Design review: a 76-residue minibinder against tRNA (adenine(22)-N(1))-methyltransferase

The target is tRNA (adenine(22)-N(1))-methyltransferase from Lactobacillaceae, an enzyme that methylates an adenine in tRNA; the chain used here may be one domain of it. Every structure and every outcome below is computed, and none has been tested at the bench.

Target sequence: MTLLSKRLQAVYQMVDKDTRVADIGSDHAYLPVELIEEKICQFAIAGEVAPGPISRSKADVDKFGLSKQIDVRLGDGLAVIKPEDQIDTVVIAGMGGILIQNILTRATVDQLSNVKTLILQPNIGEPLVRHWLVENNFEIVDEDIVEEEHHVYEIIKANKVEQAKPLNSAQFLMGPVLMTKKTPTFIAKWQHKLNSYQKAVENMSHAKKIDQAKIDLMNQDIKYIEEIL
Starting binder sequence: MSDVFKQFRELLKEYPGDDDEDVQALLAALADDDPDLDEIMQIIEKLRTGHDDGRYDSAFDDLLEEFWIVLEYLAR

The starting design is a small helical protein that meets the target mainly through its helices 3 and 4, with the beginning of helix 1 at one edge. On helix 3, M41 and Q42 rest on the target's I98, R48 lies against I124, and E45 touches G96, I98 and I124 while its side chain hydrogen-bonds to the backbone of G97, I98 and L99. On helix 4, W68 covers I98, I124 and G125. Further along, E65, E66, I69, V70 and Y73 follow a target helical surface that includes K193, S196, Y197, K199, A200 and M204. At the edge, D3 sits by A207 and K208 and bonds to the backbone of K208. Each design below is compared with the current lead, which at first is this starting design.

The first design makes the substitution M41->S. What follows for predicted binding is impairment. In the lead, M41 on helix 3 packs against the target's I98; S41 hardly reaches it. E65 of the binder picks up a salt bridge with the target's K193, which does not make up the difference. A likely reason is that a short, polar serine gives up hydrophobic contact that methionine supplies. The starting design stays the lead.

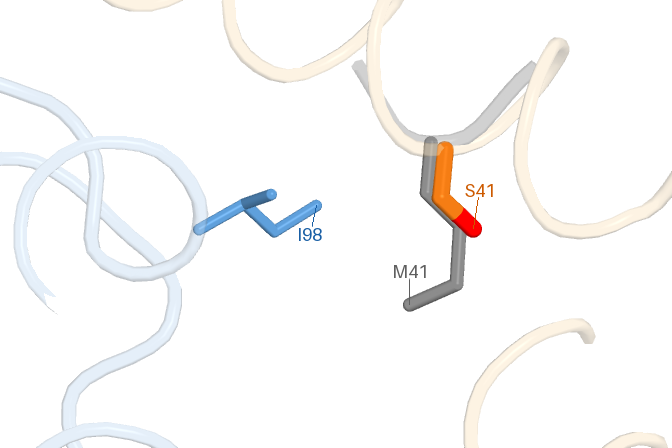
Close-up of M41->S, with the old side chain in gray, the new one in orange and the target's I98 in blue. Only one of the repeated predictions is pictured each time, with dashes for its possible hydrogen bonds; only those that persist from model to model count as bonds in the text.

Next comes E66->Q, on helix 4: probably a neutral change, by the model's estimate. E66 packs against the target's K199 and A200 and hydrogen-bonds to N203. Q66 loses the bond to N203 and the A200 contact, keeps K199 and gains S196. Glutamine is close to glutamate in size but uncharged, so the negative charge seems to matter little here. The lead is unchanged.

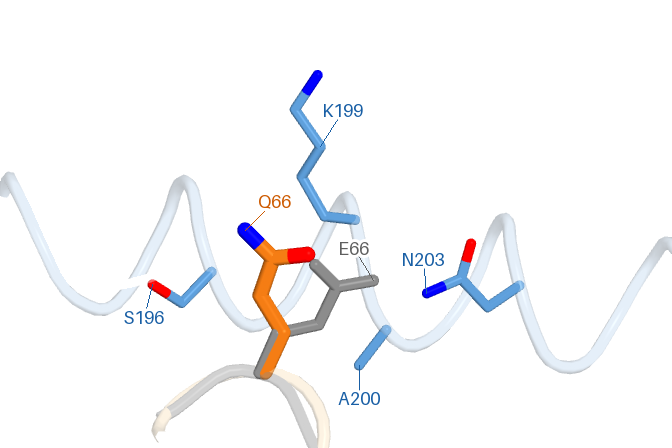
Close-up of E66->Q with the target's S196, K199, A200 and N203.

The next design combines V4->F, E45->Y, R48->E and V70->I. When the four are modeled together, the complex with the target is strongly destabilized, and the binder shifts its pose. Y45 bonds to N123 and packs on N123 and I124, but the bonds from E45 to the backbone of G97, I98 and L99 are gone. F4 loses M204, E48 has only slight contact with I124 and H151, and I70 keeps the A200 and M204 contacts of V70. W68 also comes away from I98. The loss of the E45 bonds may contribute, but the four substitutions cannot be separated. The starting design remains the lead.

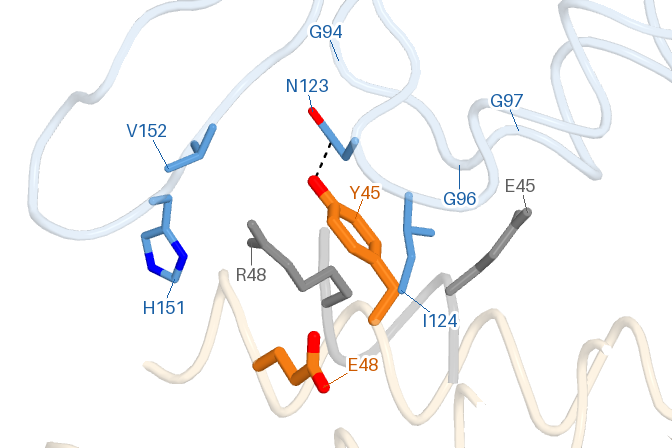
Close-up of E45->Y and R48->E with the target's G94, G96, G97, N123, I124, H151 and V152.

E65->K reverses a charge on helix 4. The way I see it, this is a large predicted loss for binding. E65 packs on the target's K193 and S196 and bonds to S196. With lysine there, the pose shifts, K65 ends up with only faint contact to I124, and E66 and I69 lose their contacts with K199 and A200. The probable cause is repulsion, since the new positive charge would have to sit beside the positive K193. The design is set aside.

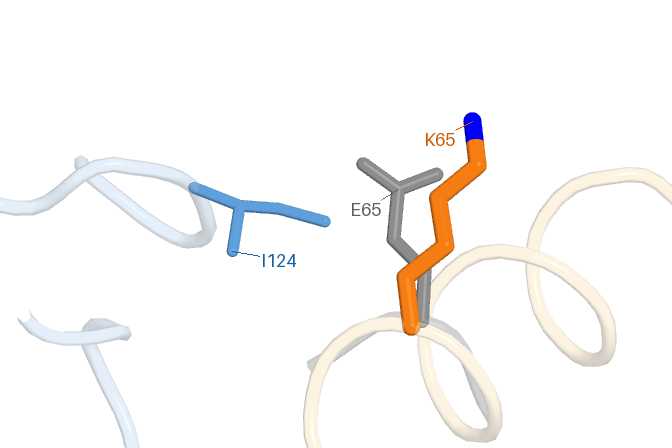
Close-up of E65->K with the target's I124, the old binder laid onto the new pose.

Introduce I69->M, also on helix 4, and what you get is a steep predicted decline in binding. I69 packs against the target's S196, Y197 and A200. With methionine, the model no longer places the binder reliably, so its contacts cannot be read. Both side chains are hydrophobic, so the difference may lie in shape: methionine is longer, more flexible and unbranched. The lead does not change.

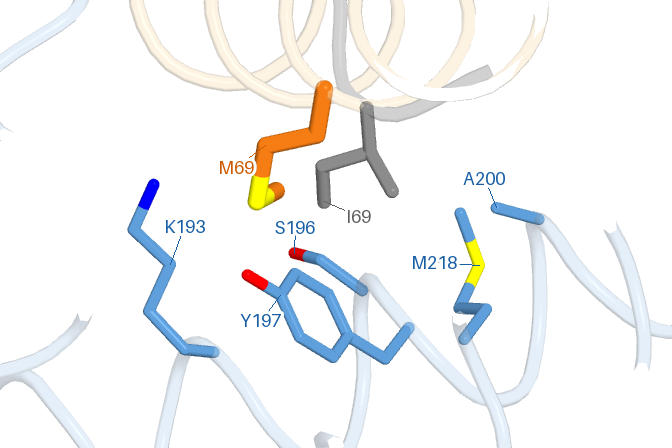
Close-up of I69->M with the target's K193, S196, Y197, A200 and M218.

L11->R changes a helix 1 residue that has no steady contact with the target. With it, the overall complex seems more tightly bound in the model. R11 itself only grazes the target's N203, while Y73, far along the chain, gains a hydrogen bond to Y197. These contacts do not clearly explain the gain. L11->R is carried forward, and the design that holds it becomes the current lead.

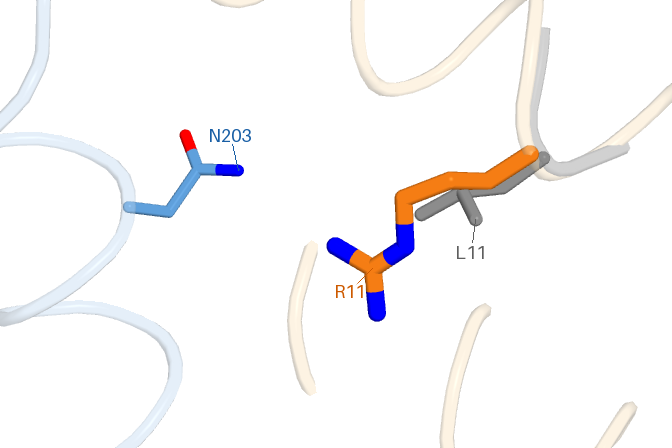
Close-up of L11->R with the target's N203.

On that lead, the binder is changed by R48->Y, on helix 3. What follows for predicted binding is no net effect. R48 packs on the target's I124; Y48 packs on I124 and N123. E65 gains a salt bridge with K193, while E45 loses its contact with I124. The aromatic ring appears to replace the arginine chain adequately, with small gains and losses balancing. The lead stays as it is.

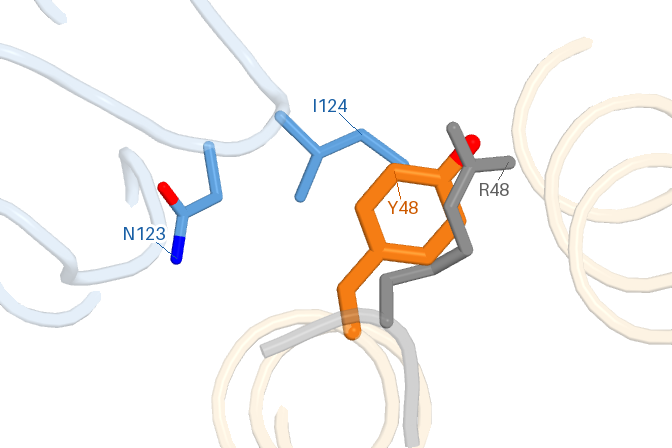
Close-up of R48->Y with the target's N123 and I124.

Then I69->W: probably a much worse binder, on the model's reading. In the current lead, I69 touches the target's K193, S196, Y197 and A200. With tryptophan the model again finds no dependable placement, so there are no contacts to compare. Tryptophan is far larger than isoleucine, and the space beside this helix may not admit it. The substitution is dropped.

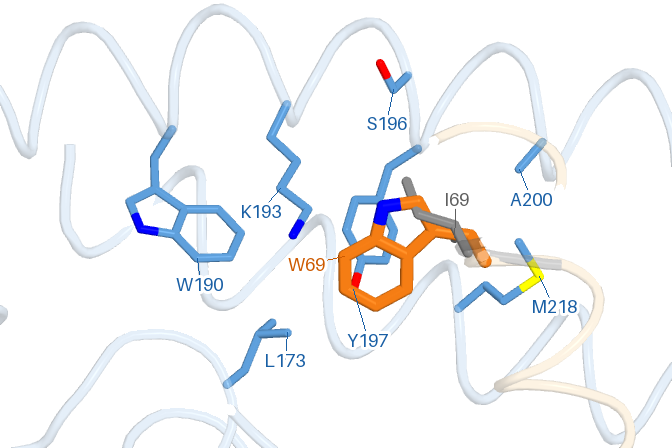
Close-up of I69->W, laid onto the earlier design's pose, with the target's L173, W190, K193, S196, Y197, A200 and M218.

When E45->I is modeled, the complex with the target is destabilized. E45 bonds through its side chain to the backbone of G97, I98 and L99 and packs on G96, I98 and I124. I45 keeps only I124, and W68 loses I98 and G125. D3 gains A207, and E65 forms a salt bridge with K193, without rescuing the prediction. The simplest inference is that isoleucine's hydrocarbon side chain cannot make the hydrogen bonds that glutamate makes. The lead stands.

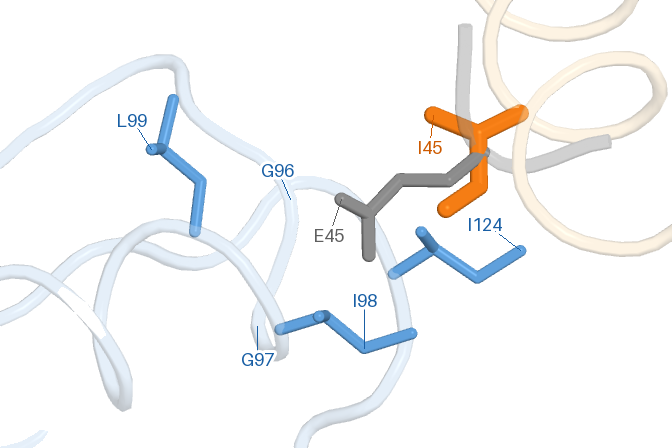
Close-up of E45->I with the target's G96, G97, I98, L99 and I124.

E66->S returns to helix 4, and the way I see it, it is a predicted loss for binding. In this lead E66 packs on the target's K199 and A200. S66 touches S196 instead, while E65 gains a salt bridge with K193. Since the uncharged E66->Q came out neutral, missing charge is a poor explanation; serine is probably too short to keep the contact with K199. The lead is kept.

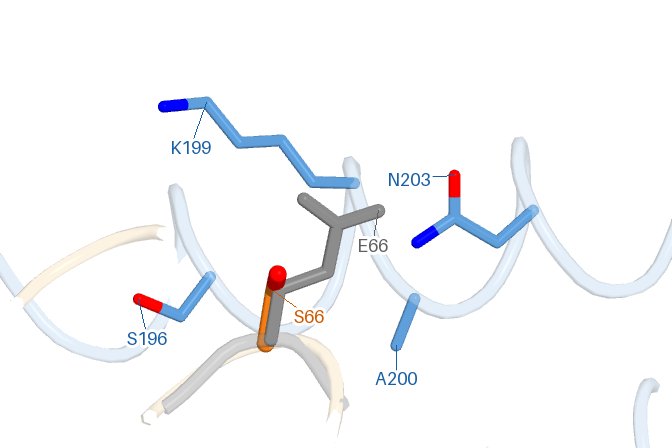
Close-up of E66->S with the target's S196, K199, A200 and N203.

Introduce R76->Q, at the binder's last residue, and what you get is no real shift in predicted binding. R76 forms a salt bridge with the target's D221, and its backbone hydrogen-bonds to K214. Q76, being uncharged, loses the salt bridge but keeps the backbone bond. The salt bridge therefore seems to add little in the model. The lead remains.

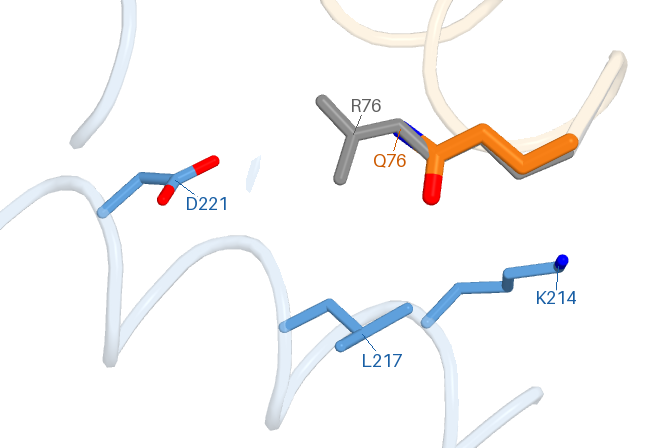
Close-up of R76->Q with the target's K214, L217 and D221.

The next design carries E45->D, R48->Y, D53->P and V70->I together. With them, the overall complex seems more tightly bound in the prediction. D45 keeps the side-chain bonds to the backbone of G97, I98 and L99, though it gives up I124. Y48 packs on I124, and its backbone bonds to N123. P53 touches Y153, where D53 had no steady contact, and I70 adds N203 to A200 and M204. Nearby, T49 gains M95 and a bond to the backbone of G96. Aspartate retains the acidic group of glutamate, which fits the preserved bonds, but the gain belongs to the set. R48->Y was neutral alone; the other three have not been tried singly. All four are carried forward, and this design is the new lead.

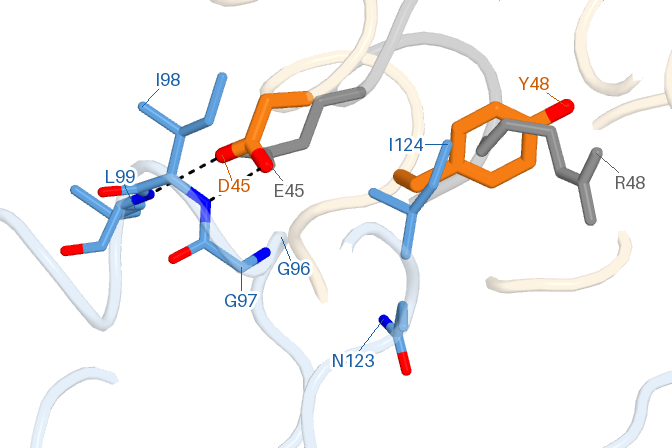
Close-up of E45->D and R48->Y with the target's G96, G97, I98, L99, N123 and I124.

Now the binder is changed by E66->Y. What follows for predicted binding is no net effect. Y66 keeps the target's K199 and A200, adds S196 and hydrogen-bonds to N203, and Y48 gains N123 and H151. Against that, D3 loses A207, and E65 loses K193 and its bond to S196. The larger aromatic side chain fits, but its extra contacts seem offset by losses elsewhere. The lead is retained.

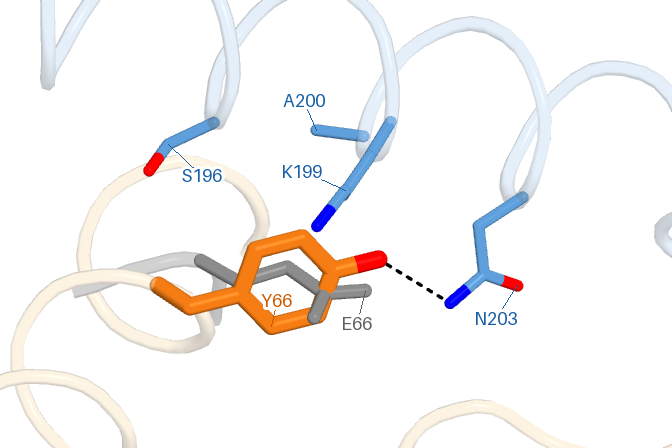
Close-up of E66->Y with the target's S196, K199, A200 and N203.

Four substitutions follow together: D3->N, Q7->R, I69->M and L74->V. Annotation: probably a worse binder, as modeled. N3 keeps A207 but loses K208 and the bond to its backbone. M69 keeps S196 and Y197 but not K193 or A200. R7, like Q7, only brushes N203, and V74 has the same marginal role as L74, without D211. E65 also loses K193 and S196. The shrunken contact at position 69 is a plausible contributor, but the effects cannot be divided. None is carried forward.

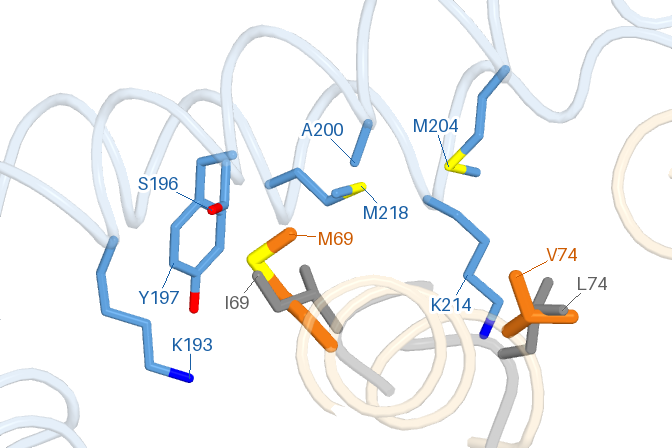
Close-up of I69->M and L74->V with the target's K193, S196, Y197, A200, M204, K214 and M218.

E66->Q is tried again, now on the current lead. When it is modeled, the complex with the target is unaffected. As before, Q66 loses A200, keeps K199 and gains S196. The repeat supports the inference that a side chain of this length suffices without a charge. The lead stays in place.

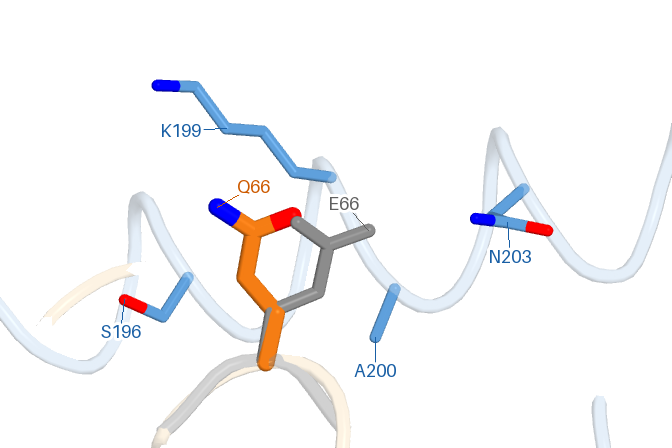
Close-up of E66->Q on the later lead, with the target's S196, K199, A200 and N203.

Another design joins D3->E, P53->R, I69->L and Y73->F. With these, the overall complex seems more loosely bound in the model. E3 loses steady contact with the target, including the bond to the backbone of K208. L69 keeps only Y197. F73 still packs on Y197, L217, M218 and D221, but without a hydroxyl it cannot make the side-chain bonds to Y197 and D221. R53 gains N123 and H151 beside Y153. Those losses may outweigh the gains, though no single substitution can be blamed. The lead is not replaced.

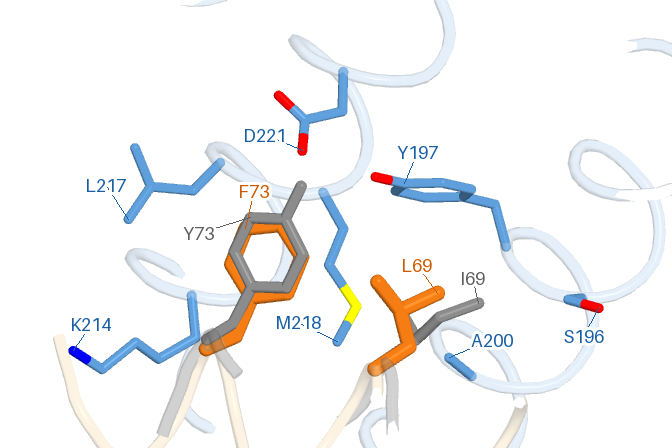
Close-up of Y73->F and I69->L with the target's S196, Y197, A200, K214, L217, M218 and D221.

The best design overall is therefore the one carrying L11->R, E45->D, R48->Y, D53->P and V70->I, with predicted binding better than the starting design's.

Final binder sequence: MSDVFKQFRERLKEYPGDDDEDVQALLAALADDDPDLDEIMQIIDKLYTGHDPGRYDSAFDDLLEEFWIILEYLAR

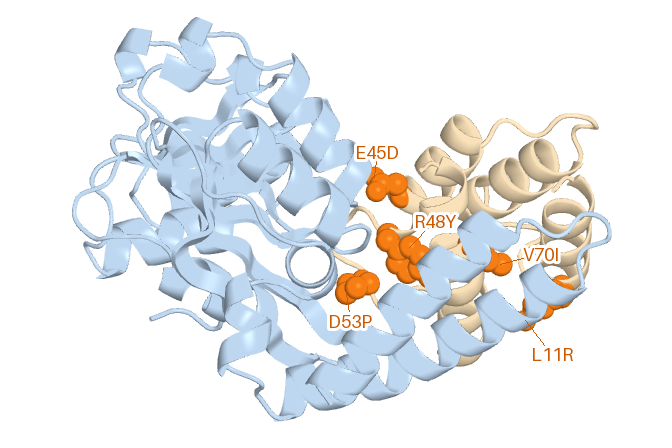
The whole final complex, with the target in pale blue, the binder in pale orange and the side chains that differ from the start as orange spheres.

For this target, the predictions favor a binder that keeps an acid at position 45, facing the backbone of the target's G97, I98 and L99. Glutamate and, within a successful set, aspartate hold those bonds; isoleucine loses them and fares worse, and tyrosine fails within a group. Near I98, a hydrophobic side chain such as M41 is favored over serine. Beside K193 and S196, position 65 favors the negative glutamate, and a positive charge there is to be avoided.

Position 69 favors isoleucine against S196, Y197 and A200. Methionine and tryptophan alone are both strongly unfavorable, while leucine appears only in a losing group, so its own effect is open. Position 66 is more tolerant: glutamate, glutamine and tyrosine serve about equally, but serine appears too small. Position 48 accepts arginine or tyrosine against I124. The salt bridge from R76 to D221 looks dispensable.

Other lessons are less certain. D3 and Y73 make bonds worth preserving, but they were changed only in groups. P53 and I70 belong to a favorable set without proof of their separate value, and the benefit of R11 is predicted without a clear contact to explain it.